# Designing a nanobody against a STAS/SEC14 domain protein

The target is a STAS/SEC14 domain-containing protein from Pseudodesulfovibrio, possibly just one domain of it.

Target sequence: MPYTYEVQKTDGYIFLTSSGEIRSEEDLVSLGRSMKDLAARLDCRRFLIDERSVDMKIDPLTLTEFAEGRIDEPRSNMRVAVIYTPENLSRLHWIETFLQNRCIPYRQFSSFEQATQWLMS

The binder is a 116-residue nanobody (VHH).

Starting sequence: QVQLQESGGGLVQAGGSLRLSCVASGRGANTDNVVWFRQAPGKERKFVAAILLDYISYAESVKGRFTISRDNAKNTVHLQMNSLKPEDTAVYYCHSFDLDLYKHYWGKGTQVTVSS

Folding the sequences together gives this model.
């Protein structure tokens, strides 16, 4: 099932509900490009992404290359909260560490409430 | 300069065991994120096992037979390979991604040959 998402603008943040399979770096880069477009069109730089229905089918090296791309992109003022299943939280924790080491406002959560509380703080 | 060095390869009979080591040395060396790959002649490099901070994963073809572990005191990651099969024959490489320096390091590889 291909990677897809639905967009909802809320008061204070853009909400993406994702589903399907992430099989390549292309899926992740395409999402990032769409987020930049949405931020400009909706004049909002806060994102909540619910990825609990997403199956991560990419290998660790590909994930590493994606994380590097987040550092090398032009500075954006985006603040991003992502909701993962417990397994993916464990699997992807190093990405959070990597991005936070660069002062990128990115955090991972297991609940919608905790994610929105951080995102709006 | 960080360097990775694999060791522990060799020739072994099917059903046997080998223990590979990947030692990270040099200023700033660490084993926070280490991935083992293998490459058979004429084939693409394939994922074998990873230890990413506290998370461990394996390729389906090696689950139950291989075990990855980390020894922080020695900046070393081990790959214990049991119940080896001829199809495990390959050059095994360790790869490290430094979360602070954003650098990839590759070892030079160690040959594992499993005879039938």
């Amino acid at each position: 099932m291909p990677y897809t998402y639905e967009v909802q603008k809320t008061d204070g943040y853009i909400f993406l509900t994702s589903s399907g399979e992430i099989r390549s770096e292309e899926d992740l880069v395409s999402l990032g490009r769409s987020m930049k477009d949405l931020a400009a069109r909706l004049d909002c730089r806060r994102f909540l992404i619910d990825e609990r229905s997403v199956d991560m089918k990419i290998d660790p090296l590909t994930l590493t290359e994606f994380a590097e791309g987040r550092i090398d992109e032009p500075r954006s003022n985006m603040r991003v909260a992502v909701i993962y299943t417990p397994e993916n939280l464990s699997r992807l924790h190093w990405i959070e560490t990597f991005l936070q080491n660069r002062c990128i406002p990115y955090r991972q959560f297991s609940s919608f409430e905790q994610a929105t509380q951080w995102l709006m703080s | 300069q960080v360097q990775l060095q694999e060791s522990g390869g060799g020739l072994v009979q099917a059903g046997g065991s080998l223990r590979l080591s990947c030692v990270a040395s040099g200023r700033g060396a660490n084993t926070d994120n280490v991935v083992w790959f293998r490459q058979a002649p004429g084939k693409e490099r394939k994922f074998v096992a990873a230890i990413l901070l506290d998370y461990i994963s394996y390729a389906e073809s090696v689950k139950g037979r291989f075990t990855i572990s980390r020894d922080n005191a020695k900046n070393t990651v081990h790959l214990q390979m049991n119940s080896l099969k001829p199809e495990d024959t390959a050059v095994y490489y360790c790869h490290s991604f430094d979360l602070d320096l954003y650098k990839h390091y590759w070892g030079k590889g160690t040959q594992v040959t499993v005879s039938s």

Numbering runs sequentially along each chain, without an antibody scheme. The site is mostly helical, spanning target Asp59 to Ile71 and Glu87 to Arg102. All structures and binding outcomes here are computed, not measured.

In each round, a script makes swaps in the parent sequence, the best design so far.

## CDR3 and the middle of the site

Problem 1. In CDR3, binder Phe97 rests on target Thr64, Glu68, Trp94 and Phe98. Binder Asp100 hydrogen-bonds to target Asn101, while binder Tyr102 touches target Ile71 and Phe98 and hydrogen-bonds to Arg102. What is the expected binding outcome of F97L/D100H/Y102L?

Solution. Binding is predicted to improve greatly, and this becomes the parent sequence. Leu97 keeps the old contacts except Thr64, His100 only grazes Asn101, and Leu102 meets target Phe98, Asn101 and Arg102. Elsewhere, binder Val35 reaches target Leu61, binder Phe47 reaches target Asp59, and binder Arg45 forms a salt bridge with target Glu65, although binder Tyr55 loses its hydrogen bond to target Glu87. Smaller side chains may let the nanobody settle better, but this round cannot credit any one swap.

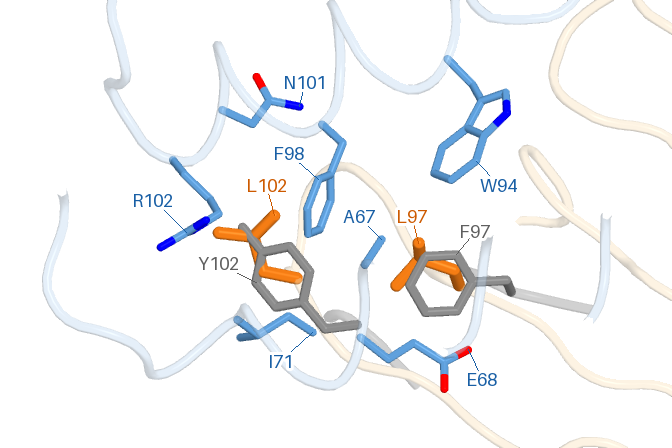
F97L and Y102L, with old side chains gray, new ones orange, and target residues including Trp94, Phe98 and Arg102 blue. Throughout, dashed lines are the polar contacts of just the one model drawn; only those that persist from model to model count as bonds in the text.

Problem 2. Binder Leu53 in CDR2 lies against target His93 and Trp94. In CDR3, Leu97 touches target Glu68, Trp94 and Phe98, and His104 hydrogen-bonds to that glutamate. Does L53G/L97W/H104S improve predicted binding?

Solution. No, it makes it much worse, and no reliable pose emerges. Glycine removes a hydrophobic side chain, tryptophan may crowd the centre, and serine may fall short of Glu68. Any could be responsible.

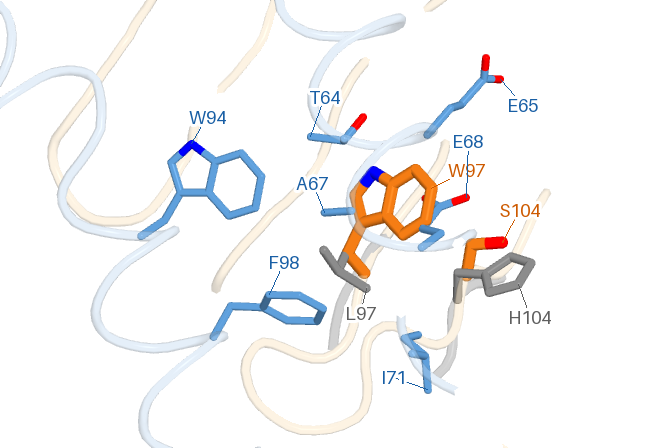
L97W and H104S laid onto the parent's pose, near target Glu68, Trp94 and Phe98.

## The loops around target Trp94

Problem 3. Binder Tyr55 in CDR2 leans on target Ser90 and Arg91. What happens to binding in the Y55P variant?

Solution. It likely drops sharply, and the nanobody cannot be placed with confidence. Proline lacks the broad ring that can lie along an arginine, and it may also distort the loop.

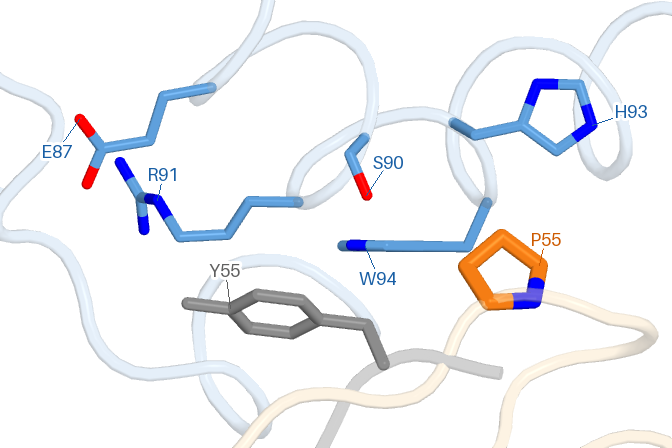
Y55P beside target Glu87, Ser90 and Arg91.

Problem 4. Binder Val35 in CDR1 touches target Leu61. In CDR3, Leu97 meets target Glu68, Trp94 and Phe98, and Lys103 brushes target Ile71. Imagine the parent sequence with V35L/L97F/K103N. How would its affinity compare?

Solution. Predicted affinity is far lower, with no dependable binding geometry. Restoring phenylalanine at 97 while enlarging residue 35 may overfill the interface, though the effects cannot be separated.

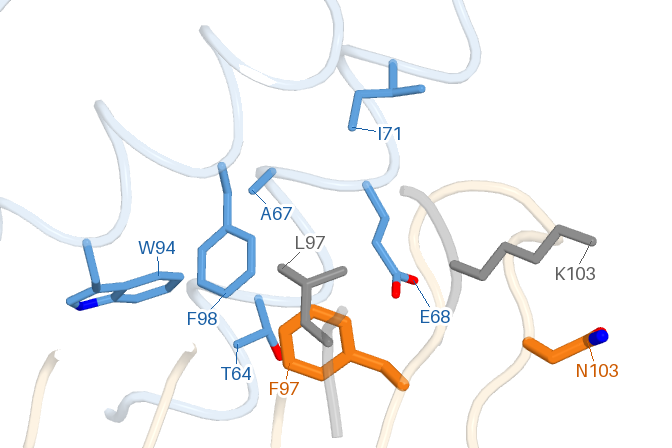
L97F and K103N near target Glu68, Ile71, Trp94 and Phe98.

Problem 5. Binder Asn33 (CDR1), Leu53 (CDR2) and Leu99 (CDR3) all touch target Trp94. Leu53 also meets target His93, while Leu99 meets target Thr97 and Phe98 and makes a backbone hydrogen bond to Asn101. Does N33D/L53G/L99Y hurt binding?

Solution. Yes, heavily in the prediction, which finds no convincing pose. Adding charge, removing a side chain and adding bulk around one tryptophan could each disturb its packing.

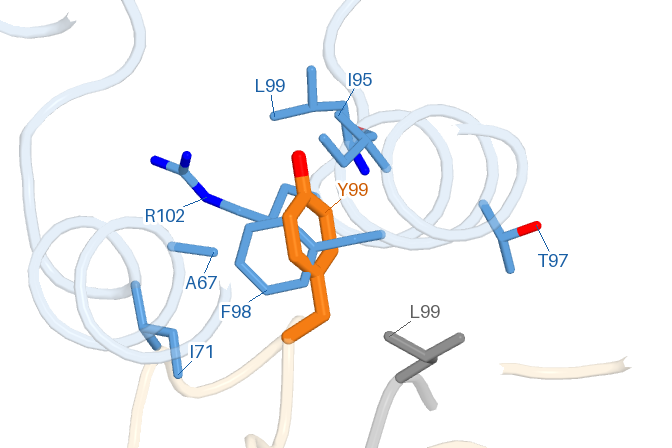
L99Y laid onto the parent's pose, near target Thr97, Phe98 and Arg102.

Problem 6. Binder Leu52 in CDR2 also sits against target Trp94. Report the expected outcome of L52K.

Solution. Binding is likely much impaired, and the modelled placement is unreliable. Lysine probably brings a charge that is costly to bury where leucine offers a nonpolar surface.

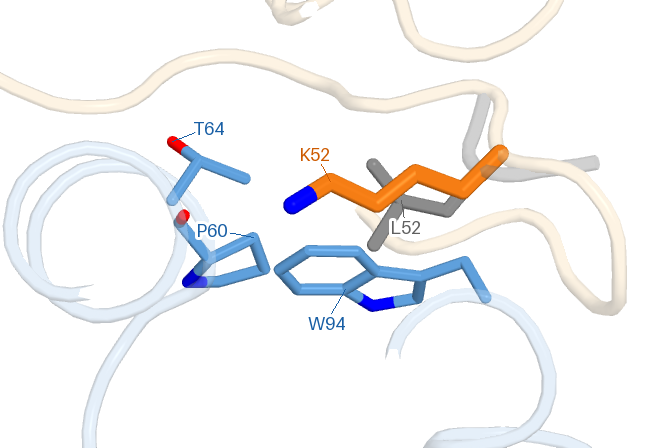
L52K laid onto the parent's pose, near target Pro60, Thr64 and Trp94.

Problem 7. Binder Tyr55 lies along target Ser90 and Arg91. Does Y55Q improve binding?

Solution. No, predicted binding is far worse, without a trustworthy pose. Glutamine can hydrogen-bond and avoids proline's backbone restriction, so the two results together suggest that tyrosine's ring matters.

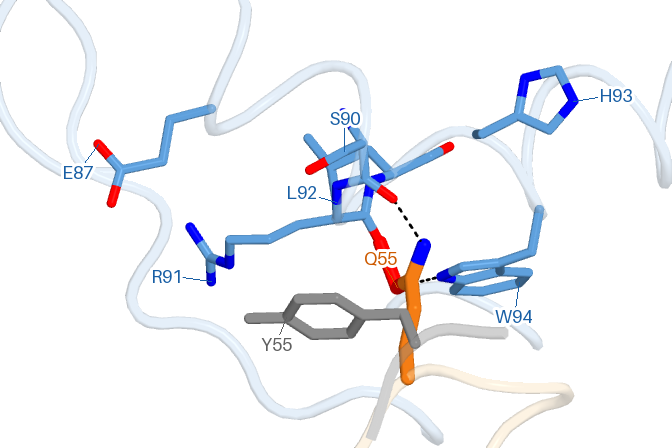
Y55Q beside target Glu87, Ser90 and Arg91.

Problem 8. Binder Leu53 covers target His93 and Trp94, binder Leu97 touches target Glu68, Trp94 and Phe98, and binder His104 hydrogen-bonds to Glu68. What happens to binding with L53Y/L97W/H104R?

Solution. It likely falls steeply, and the arrangement of the complex is uncertain. Arginine could in principle pair with Glu68, but every swap adds bulk, so crowding is plausible.

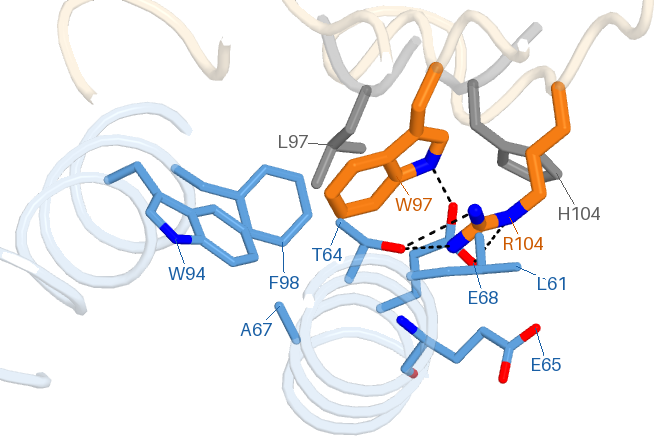
L97W and H104R near target Thr64, Glu68, Trp94 and Phe98.

Problem 9. Imagine changing only binder Leu53, which rests on target His93 and Trp94. How would L53K compare in affinity?

Solution. Expected affinity is much lower, and no pose is well supported. This isolates position 53, where a compact hydrophobic side chain seems to suit the target's rings better than a flexible, charged one.

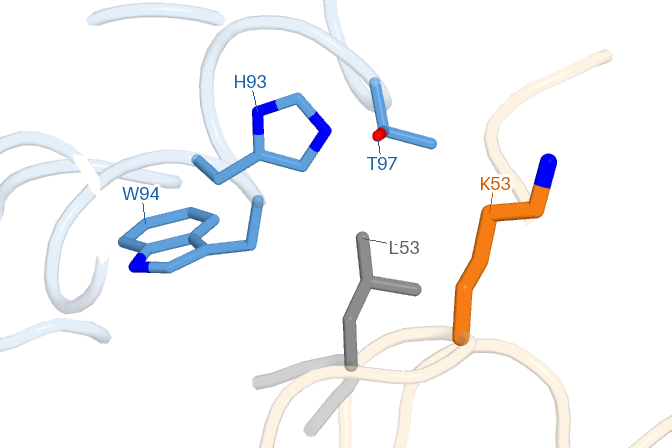
L53K beside target His93, Trp94 and Thr97.

Problem 10. Binder Ser57 in CDR2 skims target Pro60. Binder Leu97 and Leu99 both cover target Trp94 and Phe98. Does S57K/L97N/L99E hurt binding?

Solution. Yes, the predicted loss is large, with no credible docking. Polar and charged groups probably make poor partners for this aromatic patch, though the lysine may contribute too.

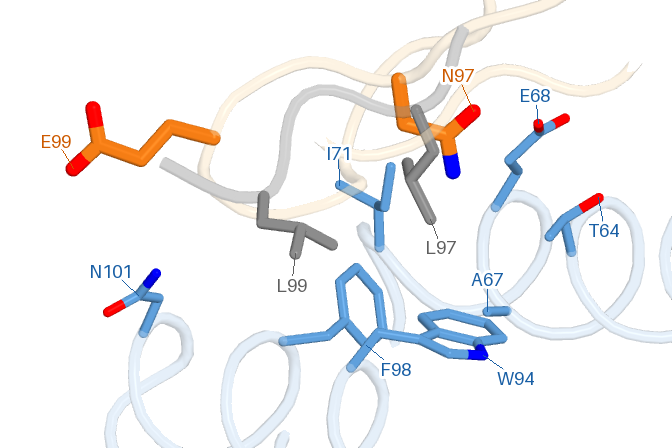
L97N and L99E laid onto the parent's pose, near target Trp94, Phe98 and Asn101.

## CDR3 beside target Phe98 and Asn101

Problem 11. Binder Leu102 nestles against target Phe98, Asn101 and Arg102. Report the expected outcome of L102I.

Solution. Binding is likely far weaker. Ile102 keeps target Phe98 and Arg102 but trades Asn101 for Ile71. Despite some new contacts, including a hydrogen bond from binder His100 to target Asn101, the links from binder Val35, Arg45 and Phe47 to target Leu61, Glu65 and Asp59, respectively, disappear. Branching nearer the backbone may shift how the whole nanobody sits.

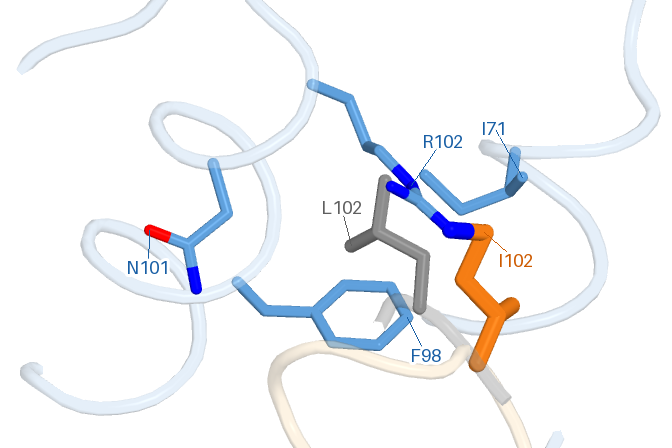
L102I among target Ile71, Phe98, Asn101 and Arg102.

Problem 12. Does L102V, at the same binder leucine touching target Phe98, Asn101 and Arg102, improve binding?

Solution. No, it is predicted to be much worse. Val102 touches only target Glu68 and Phe98. Binder His100 gains hydrogen bonds, but the same distant links vanish. Valine shares isoleucine's early branch and has less reach, so it may seat the binder poorly too.

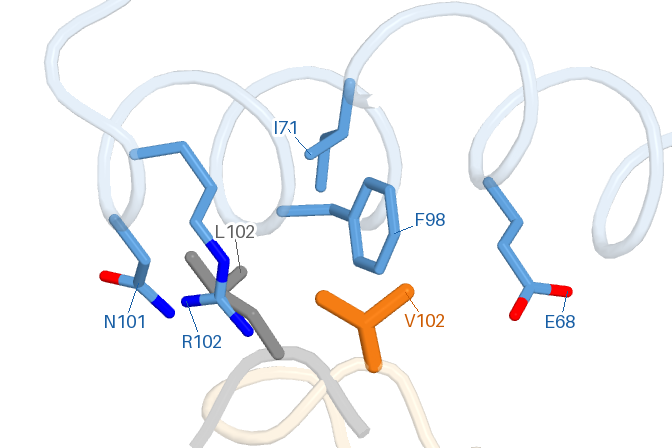
L102V near target Glu68, Phe98, Asn101 and Arg102.

Problem 13. Binder Leu99 contacts target Trp94, Thr97 and Phe98, with a backbone hydrogen bond to Asn101. What happens to binding in L99I?

Solution. It likely declines greatly, leaving the pose in doubt. These side chains are isomers, so shape or backbone preference probably matters beyond hydrophobicity.

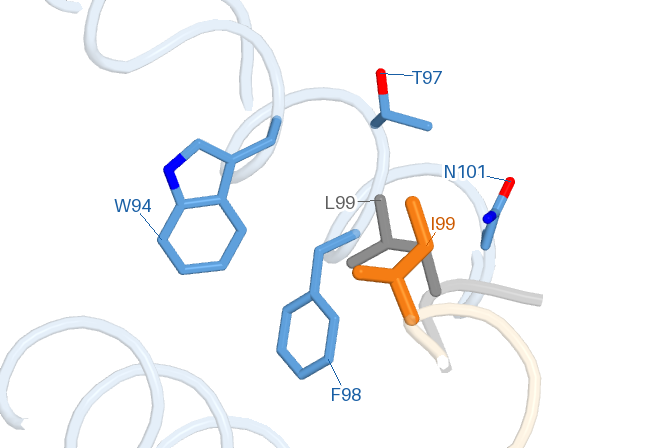
L99I beside target Trp94, Thr97, Phe98 and Asn101.

Problem 14. Imagine L102F, putting a ring where binder Leu102 meets target Phe98, Asn101 and Arg102. How would affinity compare?

Solution. Modelled affinity is far lower. Phe102 spreads across target Ala67, Glu68, Ile71, Phe98 and Arg102, yet the links to target Asp59, Leu61 and Glu65 gained in round 1 are lost again. Isoleucine, valine and phenylalanine all share this loss, suggesting that leucine's particular shape lets both ends of the interface engage together.

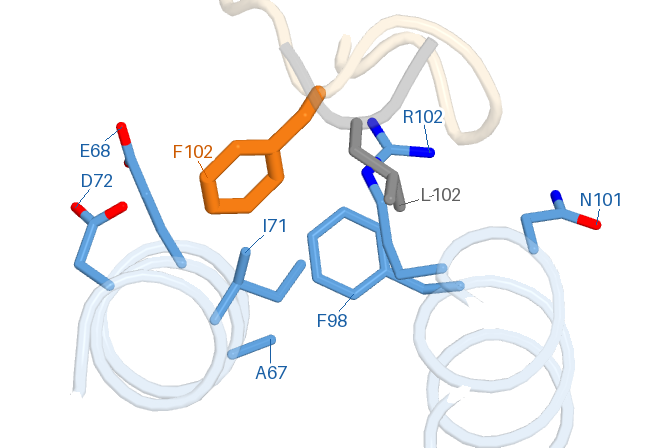
L102F among target Ala67, Glu68, Ile71, Phe98 and Arg102.

## Around target Pro60, Leu61 and the neighbouring helix

Problem 15. Binder Val35 in CDR1 rests on target Leu61. Does V35I hurt binding?

Solution. No, it is predicted to help, and this becomes the parent sequence. Ile35 keeps target Leu61 and adds Thr64. Binder Leu97 also reaches Thr64, and binder Leu102 reaches target Ile71. The extra carbon probably fills spare room while preserving valine's branching.

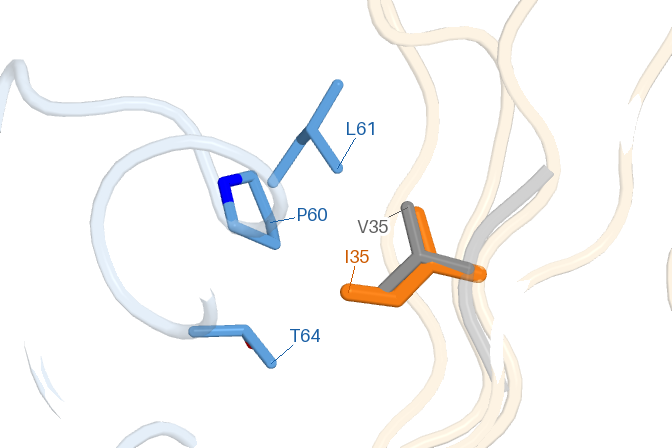
V35I beside target Pro60, Leu61 and Thr64.

Problem 16. Binder Asn33 in CDR1 touches target Trp94. In CDR3, Ser96 grazes target Glu68, and Leu102 meets target Ile71, Phe98, Asn101 and Arg102. Report the expected outcome of N33G/S96F/L102V.

Solution. Binding is likely much impaired. None of the new residues holds a consistent target contact. Binder Tyr55 loses target Ser90 and a hydrogen bond to Arg91, and binder Leu97 loses target Glu68. L102V fares poorly alone and may account for this, leaving the other swaps' effects unknown.

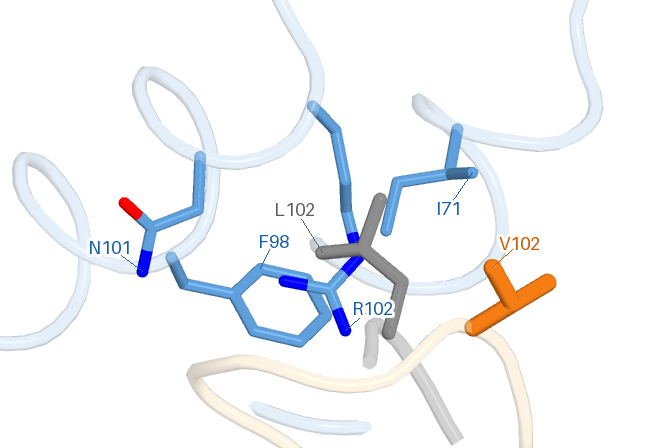
L102V near target Ile71, Phe98, Asn101 and Arg102.

Problem 17. Binder Ser57 in CDR2 only just reaches target Pro60. Does S57P improve binding?

Solution. No, predicted binding worsens greatly. Pro57 settles against target Pro60, but binder Ala50 loses that residue and binder Leu97 loses target Glu68. Proline may strain the backbone, though these modest contact changes do not explain so large a drop.

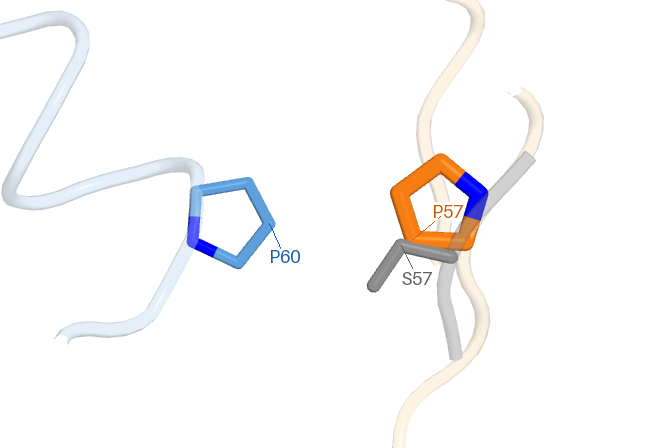
S57P beside target Pro60.

## The whole interface

The best design carries V35I/F97L/D100H/Y102L, from rounds 1 and 15. Its modelled interface is confident, and it is predicted to bind far better than the starting nanobody.

Final sequence: QVQLQESGGGLVQAGGSLRLSCVASGRGANTDNVIWFRQAPGKERKFVAAILLDYISYAESVKGRFTISRDNAKNTVHLQMNSLKPEDTAVYYCHSLDLHLLKHYWGKGTQVTVSS

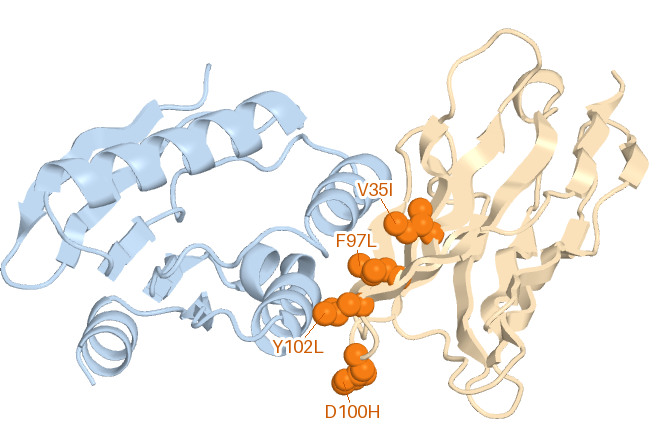
The final complex, with the target pale blue, the binder pale orange, and side chains that differ from the start as orange spheres.

The predictions favor closely fitted hydrophobic side chains around target Trp94 and Phe98. Binder leucines at 52, 53, 97, 99 and 102 supply them, with Asn33 alongside. Single swaps support leucine at 52, 53, 99 and 102, whereas the evidence at 97 comes only from combined changes.

Around target Pro60 and Leu61, they favor isoleucine at binder position 35, flanked by Phe37, Phe47 and Ala50. Tyrosine is preferred at binder position 55, where it lies along target Arg91 and, in the final model, hydrogen-bonds to it and Glu87. Binder Arg45 pairs with target Glu65, and binder His95 hydrogen-bonds to target Glu68, though neither is varied here.

The predictions disfavor lysine at binder positions 52 and 53, proline at 55 and 57, glutamine at 55, isoleucine at 99, and isoleucine, valine or phenylalanine at 102. A swap that gains contacts locally can still lower predicted binding, so judge it by how the whole interface sits.